Our target was the MuF-like minor capsid protein.

Target sequence: MATVPTGKLERELRKLYVSWVAGLPAHEGNMEAYIESFRVRSQALIQRLGGDVARLGVYLADFPAPRELELSPYAGKIYDEMQLAAIRASVASGLNAKDAARAMLRAGLERSFYKLTRLARTETVSAYWKNQWDSTRGLDLVMLWSVEFGPRTCAWCKERDGMVVEYSNIRDHPNGRCTLAPTLPSRVRYKGSLDPDGNIYYDSDWVRRTSQATRPGTALTLT

Starting minibinder: MTFRYQGRDFTPDEAEDELQRLKDAVEDLDNAIMVDMTMDQRYEFAFGSAPPSAFPTDNPAALAARAVYDEAYEEYLEFLLFLLTQ

Modelled complex:
Amino acid sequence: MATVPTGKLERELRKLYVSWVAGLPAHEGNMEAYIESFRVRSQALIQRLGGDVARLGVYLADFPAPRELELSPYAGKIYDEMQLAAIRASVASGLNAKDAARAMLRAGLERSFYKLTRLARTETVSAYWKNQWDSTRGLDLVMLWSVEFGPRTCAWCKERDGMVVEYSNIRDHPNGRCTLAPTLPSRVRYKGSLDPDGNIYYDSDWVRRTSQATRPGTALTLT
Amino acid sequence: MTFRYQGRDFTPDEAEDELQRLKDAVEDLDNAIMVDMTMDQRYEFAFGSAPPSAFPTDNPAALAARAVYDEAYEEYLEFLLFLLTQ
């Protein structure tokens, strides 16, 4: 599979959110606790389902203790924005329950949830990649940026397909689901490398280093 | 059970598929908007509070995506709000 499988995480987050939004009118008098319940439950869901996806990045089945998800500081900011949007809309309320929920969503609650889902996907992909990297450590493999081409594949990713990644802290772009492909050095057609931010560069010594690292009588094929 | 929205009938499964289609459309526009951004700019756009105007561009694909983004997002939001009131 050329994509990190985040679909279940995203669907279950949406289900949690939809159920939670439906309860907003009934919790008008206890909004801070109700918002906190969403933070607790969504973080637990992200850790569980995102962790399951991240473990799929392990190259060898026996690799122990895959890395847990580490949410960036953006997560805290997004949850704070959700709280502020809900509080502001409830203060402006004189509306029936449906109109109050609608006002909260339009005040920024839905945009913040959209950001949260995007962050959860991005951090899950990052953890998946770290497991790919850590579980191939010590093997004679090169990591390539791997793209599943389709009508929705962005140009940024298409340009990078097959480029060498030598940095375990490389970041995927937001909304990304590309994978790293562990590849035998003899099968690599060198076309460029990516730095940790995905900037393209050409390492003129790469071919020399990989051919010199092969065992006697083995040659790196560059075509 | 079905839901009627703008002259179309949806089963619960069809409604979930439509919501995903609308979300995917917004995501594709997000990606186009970010095409010229540095990684730090992408993270700030995607996860921060900065509006698109904070990231000037003359890239035609990004400009085209910006032109339709708000409408695509509103279409997604209105369908979600419809489902939540059923």

Every structure and binding outcome here was predicted by computation, with no experiment behind it.

The first mutant, Tyr43His/Phe47Leu, modelled with the target, seemed no different as a binder, so the starting design stayed. His43 lost target Tyr74 and Asp172, and Leu47 lost target Thr122 and Pro174. Leucine still lay against the target's Tyr74, Arg118 and Leu119, which may have sufficed.

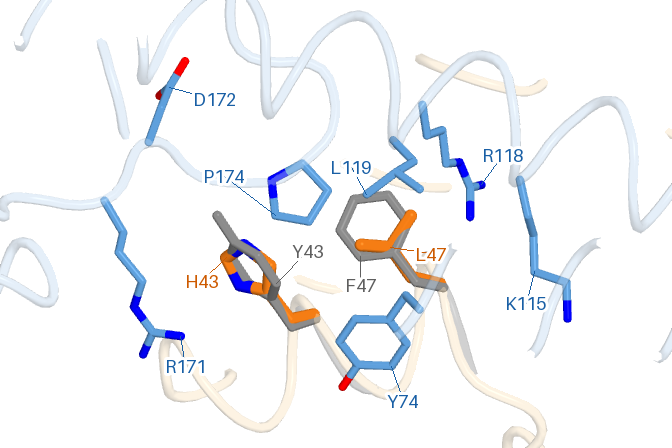
Tyr43His/Phe47Leu near target Tyr74, Arg118 and Pro174, with old side chains gray, new ones orange and target residues blue. Throughout, dashed lines are the polar contacts of just the one model drawn; the description keeps to bonds found in a majority of the models.

Glu44Arg/Phe47Asp was predicted to be a major setback. Arg44 gave up a hydrogen bond to target Tyr74, while Asp47 kept only that tyrosine among the phenyl ring's neighbours. A short, charged side chain probably suited this largely nonpolar patch poorly, though either edit could have contributed.

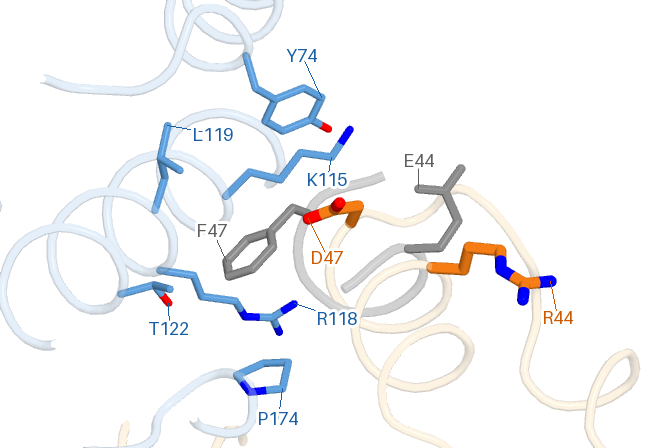
Glu44Arg/Phe47Asp beside target Tyr74, Arg118 and Leu119.

With Asp30Glu/Val35Trp/Leu81Ile in place, predicted binding rose, and this mutant became the best design so far. The longer Glu30 kept its links to target Tyr114 and Arg118 and added a hydrogen bond to Asn175. Trp35 rested on target Ala155 and Trp156, where valine had only grazed the latter, and Ile81 extended its packing to target Arg106. No single edit could claim the gain.

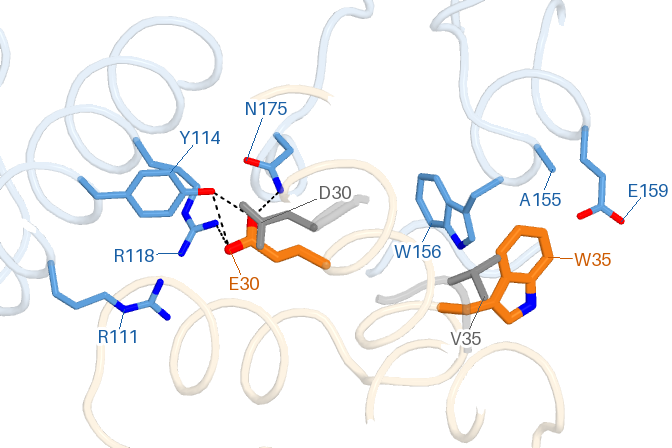
Asp30Glu and Val35Trp with target Tyr114, Arg118, Trp156 and Asn175.

Carrying Glu27Asn/Met39Tyr/Ile81Glu, the binder was severely impaired in modelled binding relative to that new best. Asn27 lost a salt bridge to target Arg121, and Tyr39 lost methionine's contacts with target Asp172 and His173. Glu81 paired with target Arg102 and Arg106, but those new salt bridges apparently could not compensate.

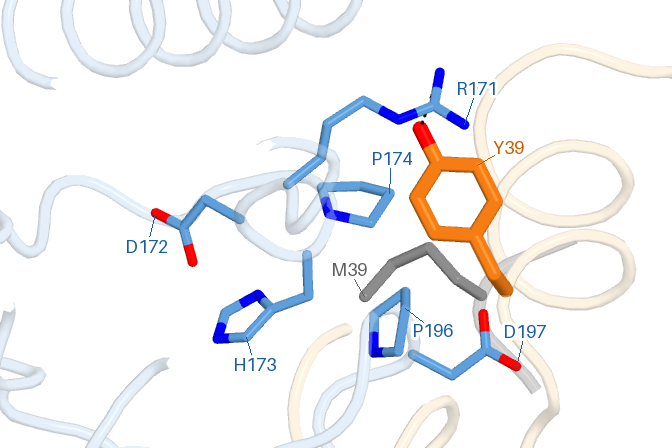
Met39Tyr near target Arg171, Asp172, His173 and Asp197.

The Asp24Glu/Trp35Ser/Phe47Asp mutant, modelled in the complex, looked a much weaker binder. Glu24 held target Arg152 as aspartate had, but Ser35 scarcely reached target Trp156, and Asp47 again abandoned target Arg118, Leu119, Thr122 and Pro174. Both mutants with Asp47 had fared badly, casting suspicion on the loss of nonpolar packing there.

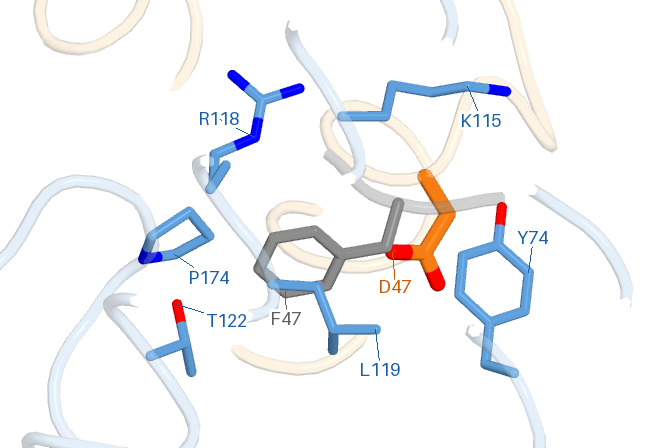
Phe47Asp with target Tyr74, Lys115 and Thr122.

Met34Thr/Asp40Glu/Phe47Trp was likely a setback, by the prediction. Thr34 let go of target Pro174, while Glu40 preserved the salt bridge to target Arg171. Trp47 retained all of phenylalanine's partners and added target Lys115. The cost may have come from losing methionine or from accommodating a larger ring.

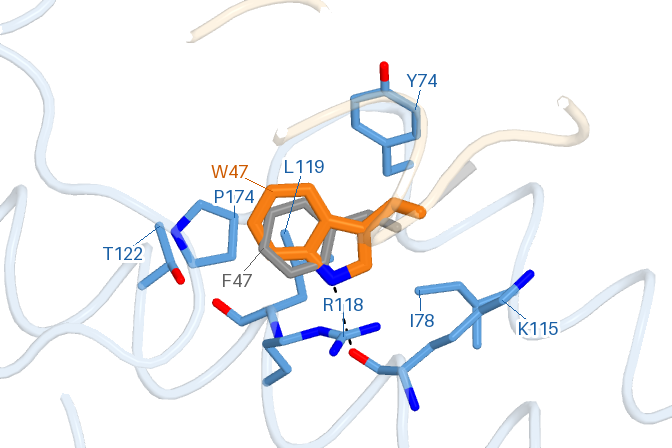
Phe47Trp among target Tyr74, Lys115, Leu119 and Pro174.

With Val26Arg/Phe47Leu, computed binding fell sharply. Arg26 gained a salt bridge to target Glu110, Leu47 again fell short of target Thr122 and Pro174, and the binder's Tyr69 and Tyr76 lost target Arg111 and Tyr114, respectively. Because Leu47 had been tolerated earlier, Arg26 or the combination seemed a likelier cause than leucine alone.

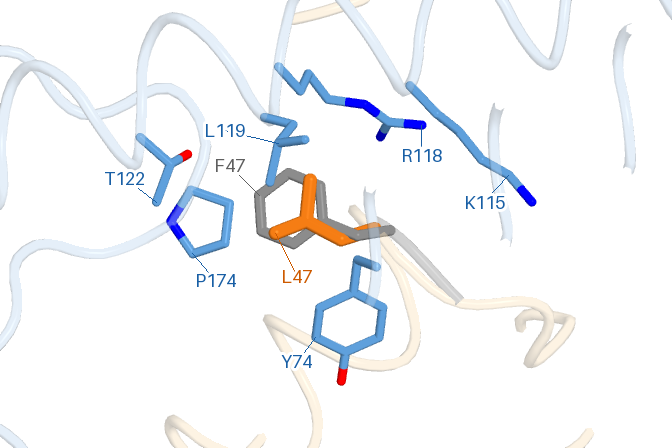
Phe47Leu with target Tyr74, Thr122 and Pro174.

Carrying Arg42Gln/Leu80His, the binder improved in predicted binding and became the best design so far. Gln42 traded arginine's contacts with target Trp156 and Asp197 for a hydrogen bond to target His173. His80 stayed against target Glu110 and added a hydrogen bond that leucine could not make. The binder's Met37 and Met39 also engaged target Trp156, so a better local fit may have helped alongside the new polar bonds.

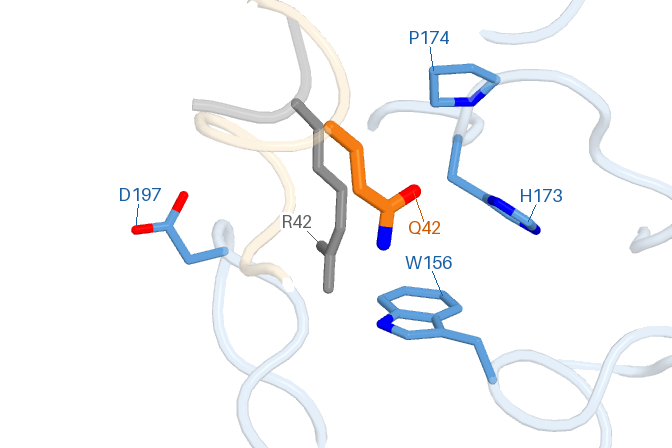
Arg42Gln near target Trp156, His173 and Asp197.

The Glu30Gln/Asp40Ser mutant, modelled on that background, seemed to bind no differently and was set aside. Gln30 lost the salt bridge to target Arg118 but kept hydrogen bonds to target Tyr114 and Asn175. Ser40 replaced its predecessor's salt bridge with hydrogen bonds to target Arg171 and Asp197, removing a like charge beside the latter. Hydrogen bonding apparently could stand in for charge here.

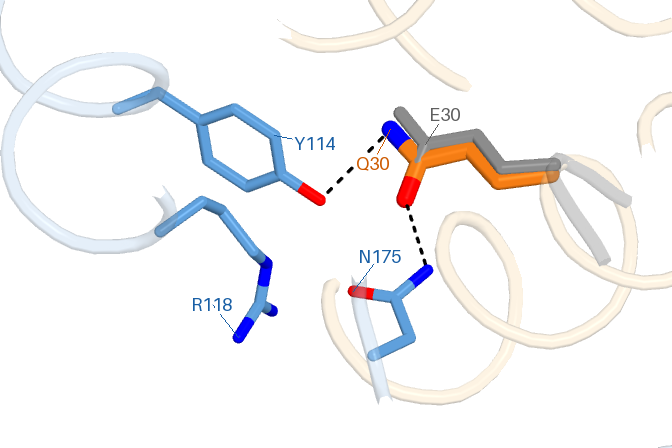
Glu30Gln with target Tyr114, Arg118 and Asn175.

Asp24Gln/Trp35Val was predicted to be a wash and was not kept. Gln24 held target Arg152 through a hydrogen bond without the salt bridge, and Val35 only brushed target Ala155 and Trp156. This suggested that tryptophan was dispensable, despite its arrival in an improved mutant.

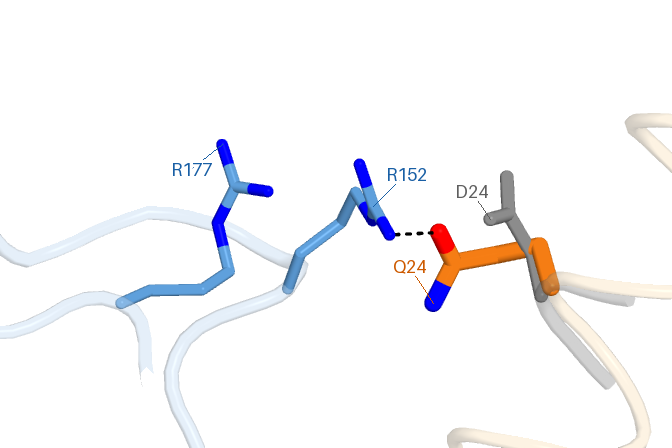
Asp24Gln beside target Arg152 and Arg177.

With Tyr43Trp/Ala64Arg/Tyr73Phe in place, expected binding stayed level, and the best design so far stood. Trp43 reached further, to target Thr122 and Glu123, with no evident net benefit. Binder position 64 made no lasting contact before or after, and Phe73 lay against target Arg111 and Tyr114 just as tyrosine had.

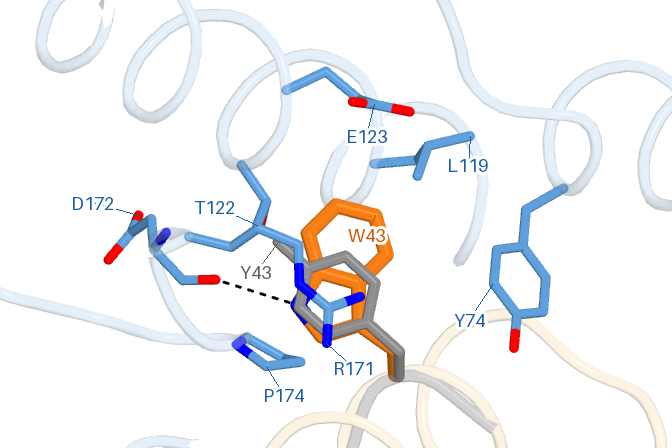
Tyr43Trp among target Tyr74, Thr122, Glu123 and Arg171.

Carrying Lys23Tyr/Glu30Pro/Glu78Trp, the binder was impaired in computed binding. Tyr23 gained packing against target Arg14 and Phe113, but Trp78 lost the salt bridge to target Arg106, and Pro30 lost the polar links to target Tyr114, Arg118 and Asn175. Proline, which lacks a backbone amide hydrogen, may also have strained the binder's first helix.

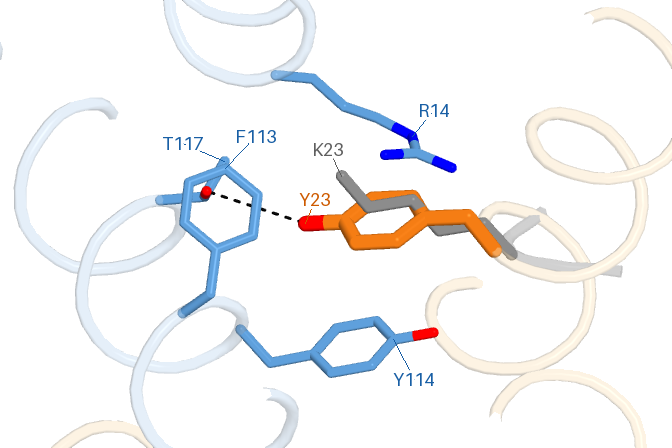
Lys23Tyr near target Arg14, Phe113 and Tyr114, with the old binder laid onto the new pose.

The Glu27Arg/Leu77Met/Glu78Phe mutant, modelled with the target, appeared to bind about as well and was not adopted. Arg27 lost salt bridges to target Arg152 and Arg177 and put a positive charge near the latter. Met77 lost target Arg111, and Phe78 touched target Arg106 without pairing charges. Although binder Tyr69 regained its hydrogen bond to target Arg111, the contacts did not readily explain this tolerance.

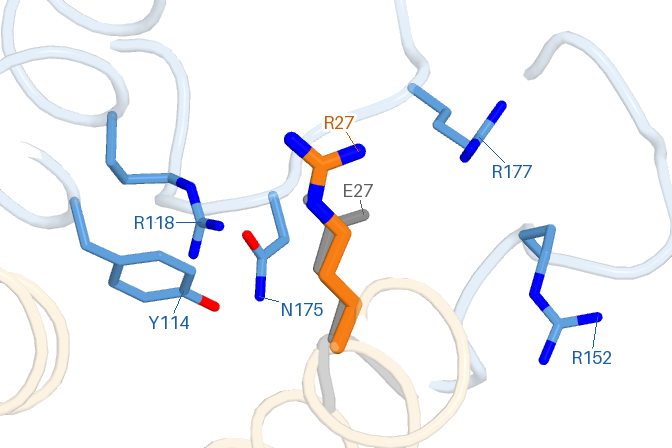
Glu27Arg with target Arg152, Asn175 and Arg177.

Met39Pro/Tyr43Trp was a predicted setback. Methionine, at the start of the binder's second helix, had spanned target Trp156, Arg171, Asp172, His173 and Asp197, whereas proline touched only Asp197. Trp43 made the same contacts as when it was tolerated, so Pro39 was the probable cause.

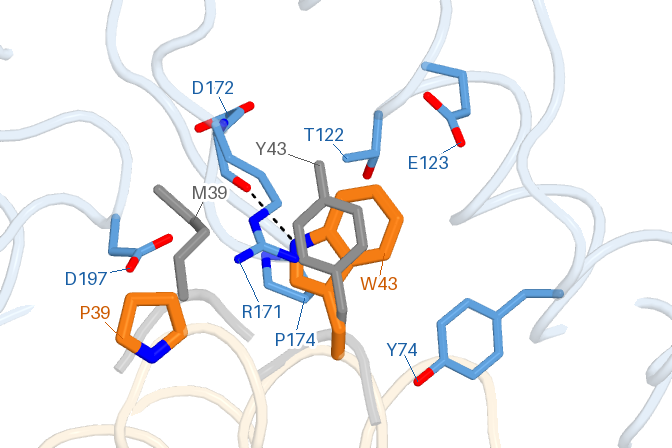
Met39Pro/Tyr43Trp near target Tyr74, Arg171 and Asp197.

With Trp35Ser/Met39Pro/Phe47Tyr, predicted binding fell. Ser35 gave up most contact with target Ala155 and Trp156, and Pro39 again kept only target Asp197. Tyr47 retained most of the ring's packing and hydrogen-bonded to target Thr122. Proline was again a suspect, though its effect was not isolated.

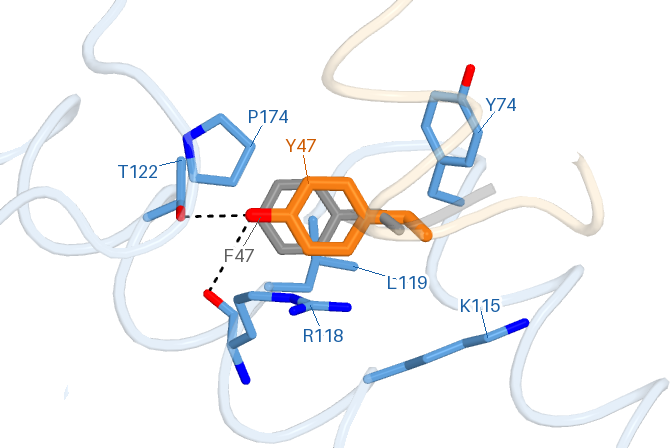
Phe47Tyr among target Tyr74, Arg118 and Thr122.

The best design overall carried Asp30Glu/Val35Trp/Arg42Gln/Leu80His/Leu81Ile. Its interface was modelled with confidence, and it was predicted to bind far better than the start.

Final sequence: MTFRYQGRDFTPDEAEDELQRLKDAVEDLENAIMWDMTMDQQYEFAFGSAPPSAFPTDNPAALAARAVYDEAYEEYLEFHIFLLTQ

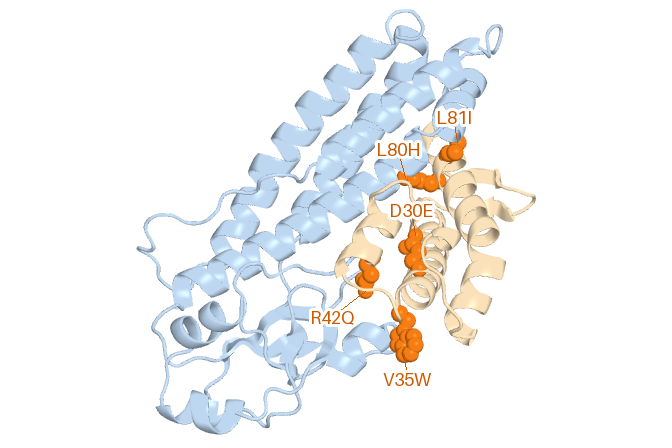
The whole final complex, with the target pale blue, the binder pale orange and side chains that differ from the start as orange spheres.

So what did this target want? In the binder's second helix, the predictions favored nonpolar packing: a flexible Met39 reaching target Trp156 and Arg171 through His173, an aromatic ring at 43 against target Arg171 and Pro174, and Phe47 among target Tyr74, Arg118, Leu119, Thr122 and Pro174. They also favored hydrogen bonds from binder Gln42 to target His173 and from binder His80 to target Glu110, tested only together. Binder position 30 suited a long polar side chain, glutamate or glutamine, reaching target Tyr114 and Asn175, and position 81 suited a nonpolar one against target Arg102, Leu105 and Arg106.

Several salt bridges and the large ring at binder position 35 appeared negotiable. The predictions disfavored binders with proline at 30 or 39, serine at 35, or Met34Thr/Asp40Glu/Phe47Trp, and most strongly those with aspartate at 47, Val26Arg/Phe47Leu or Glu27Asn/Met39Tyr/Ile81Glu. Each of those warnings came from edits made in combination.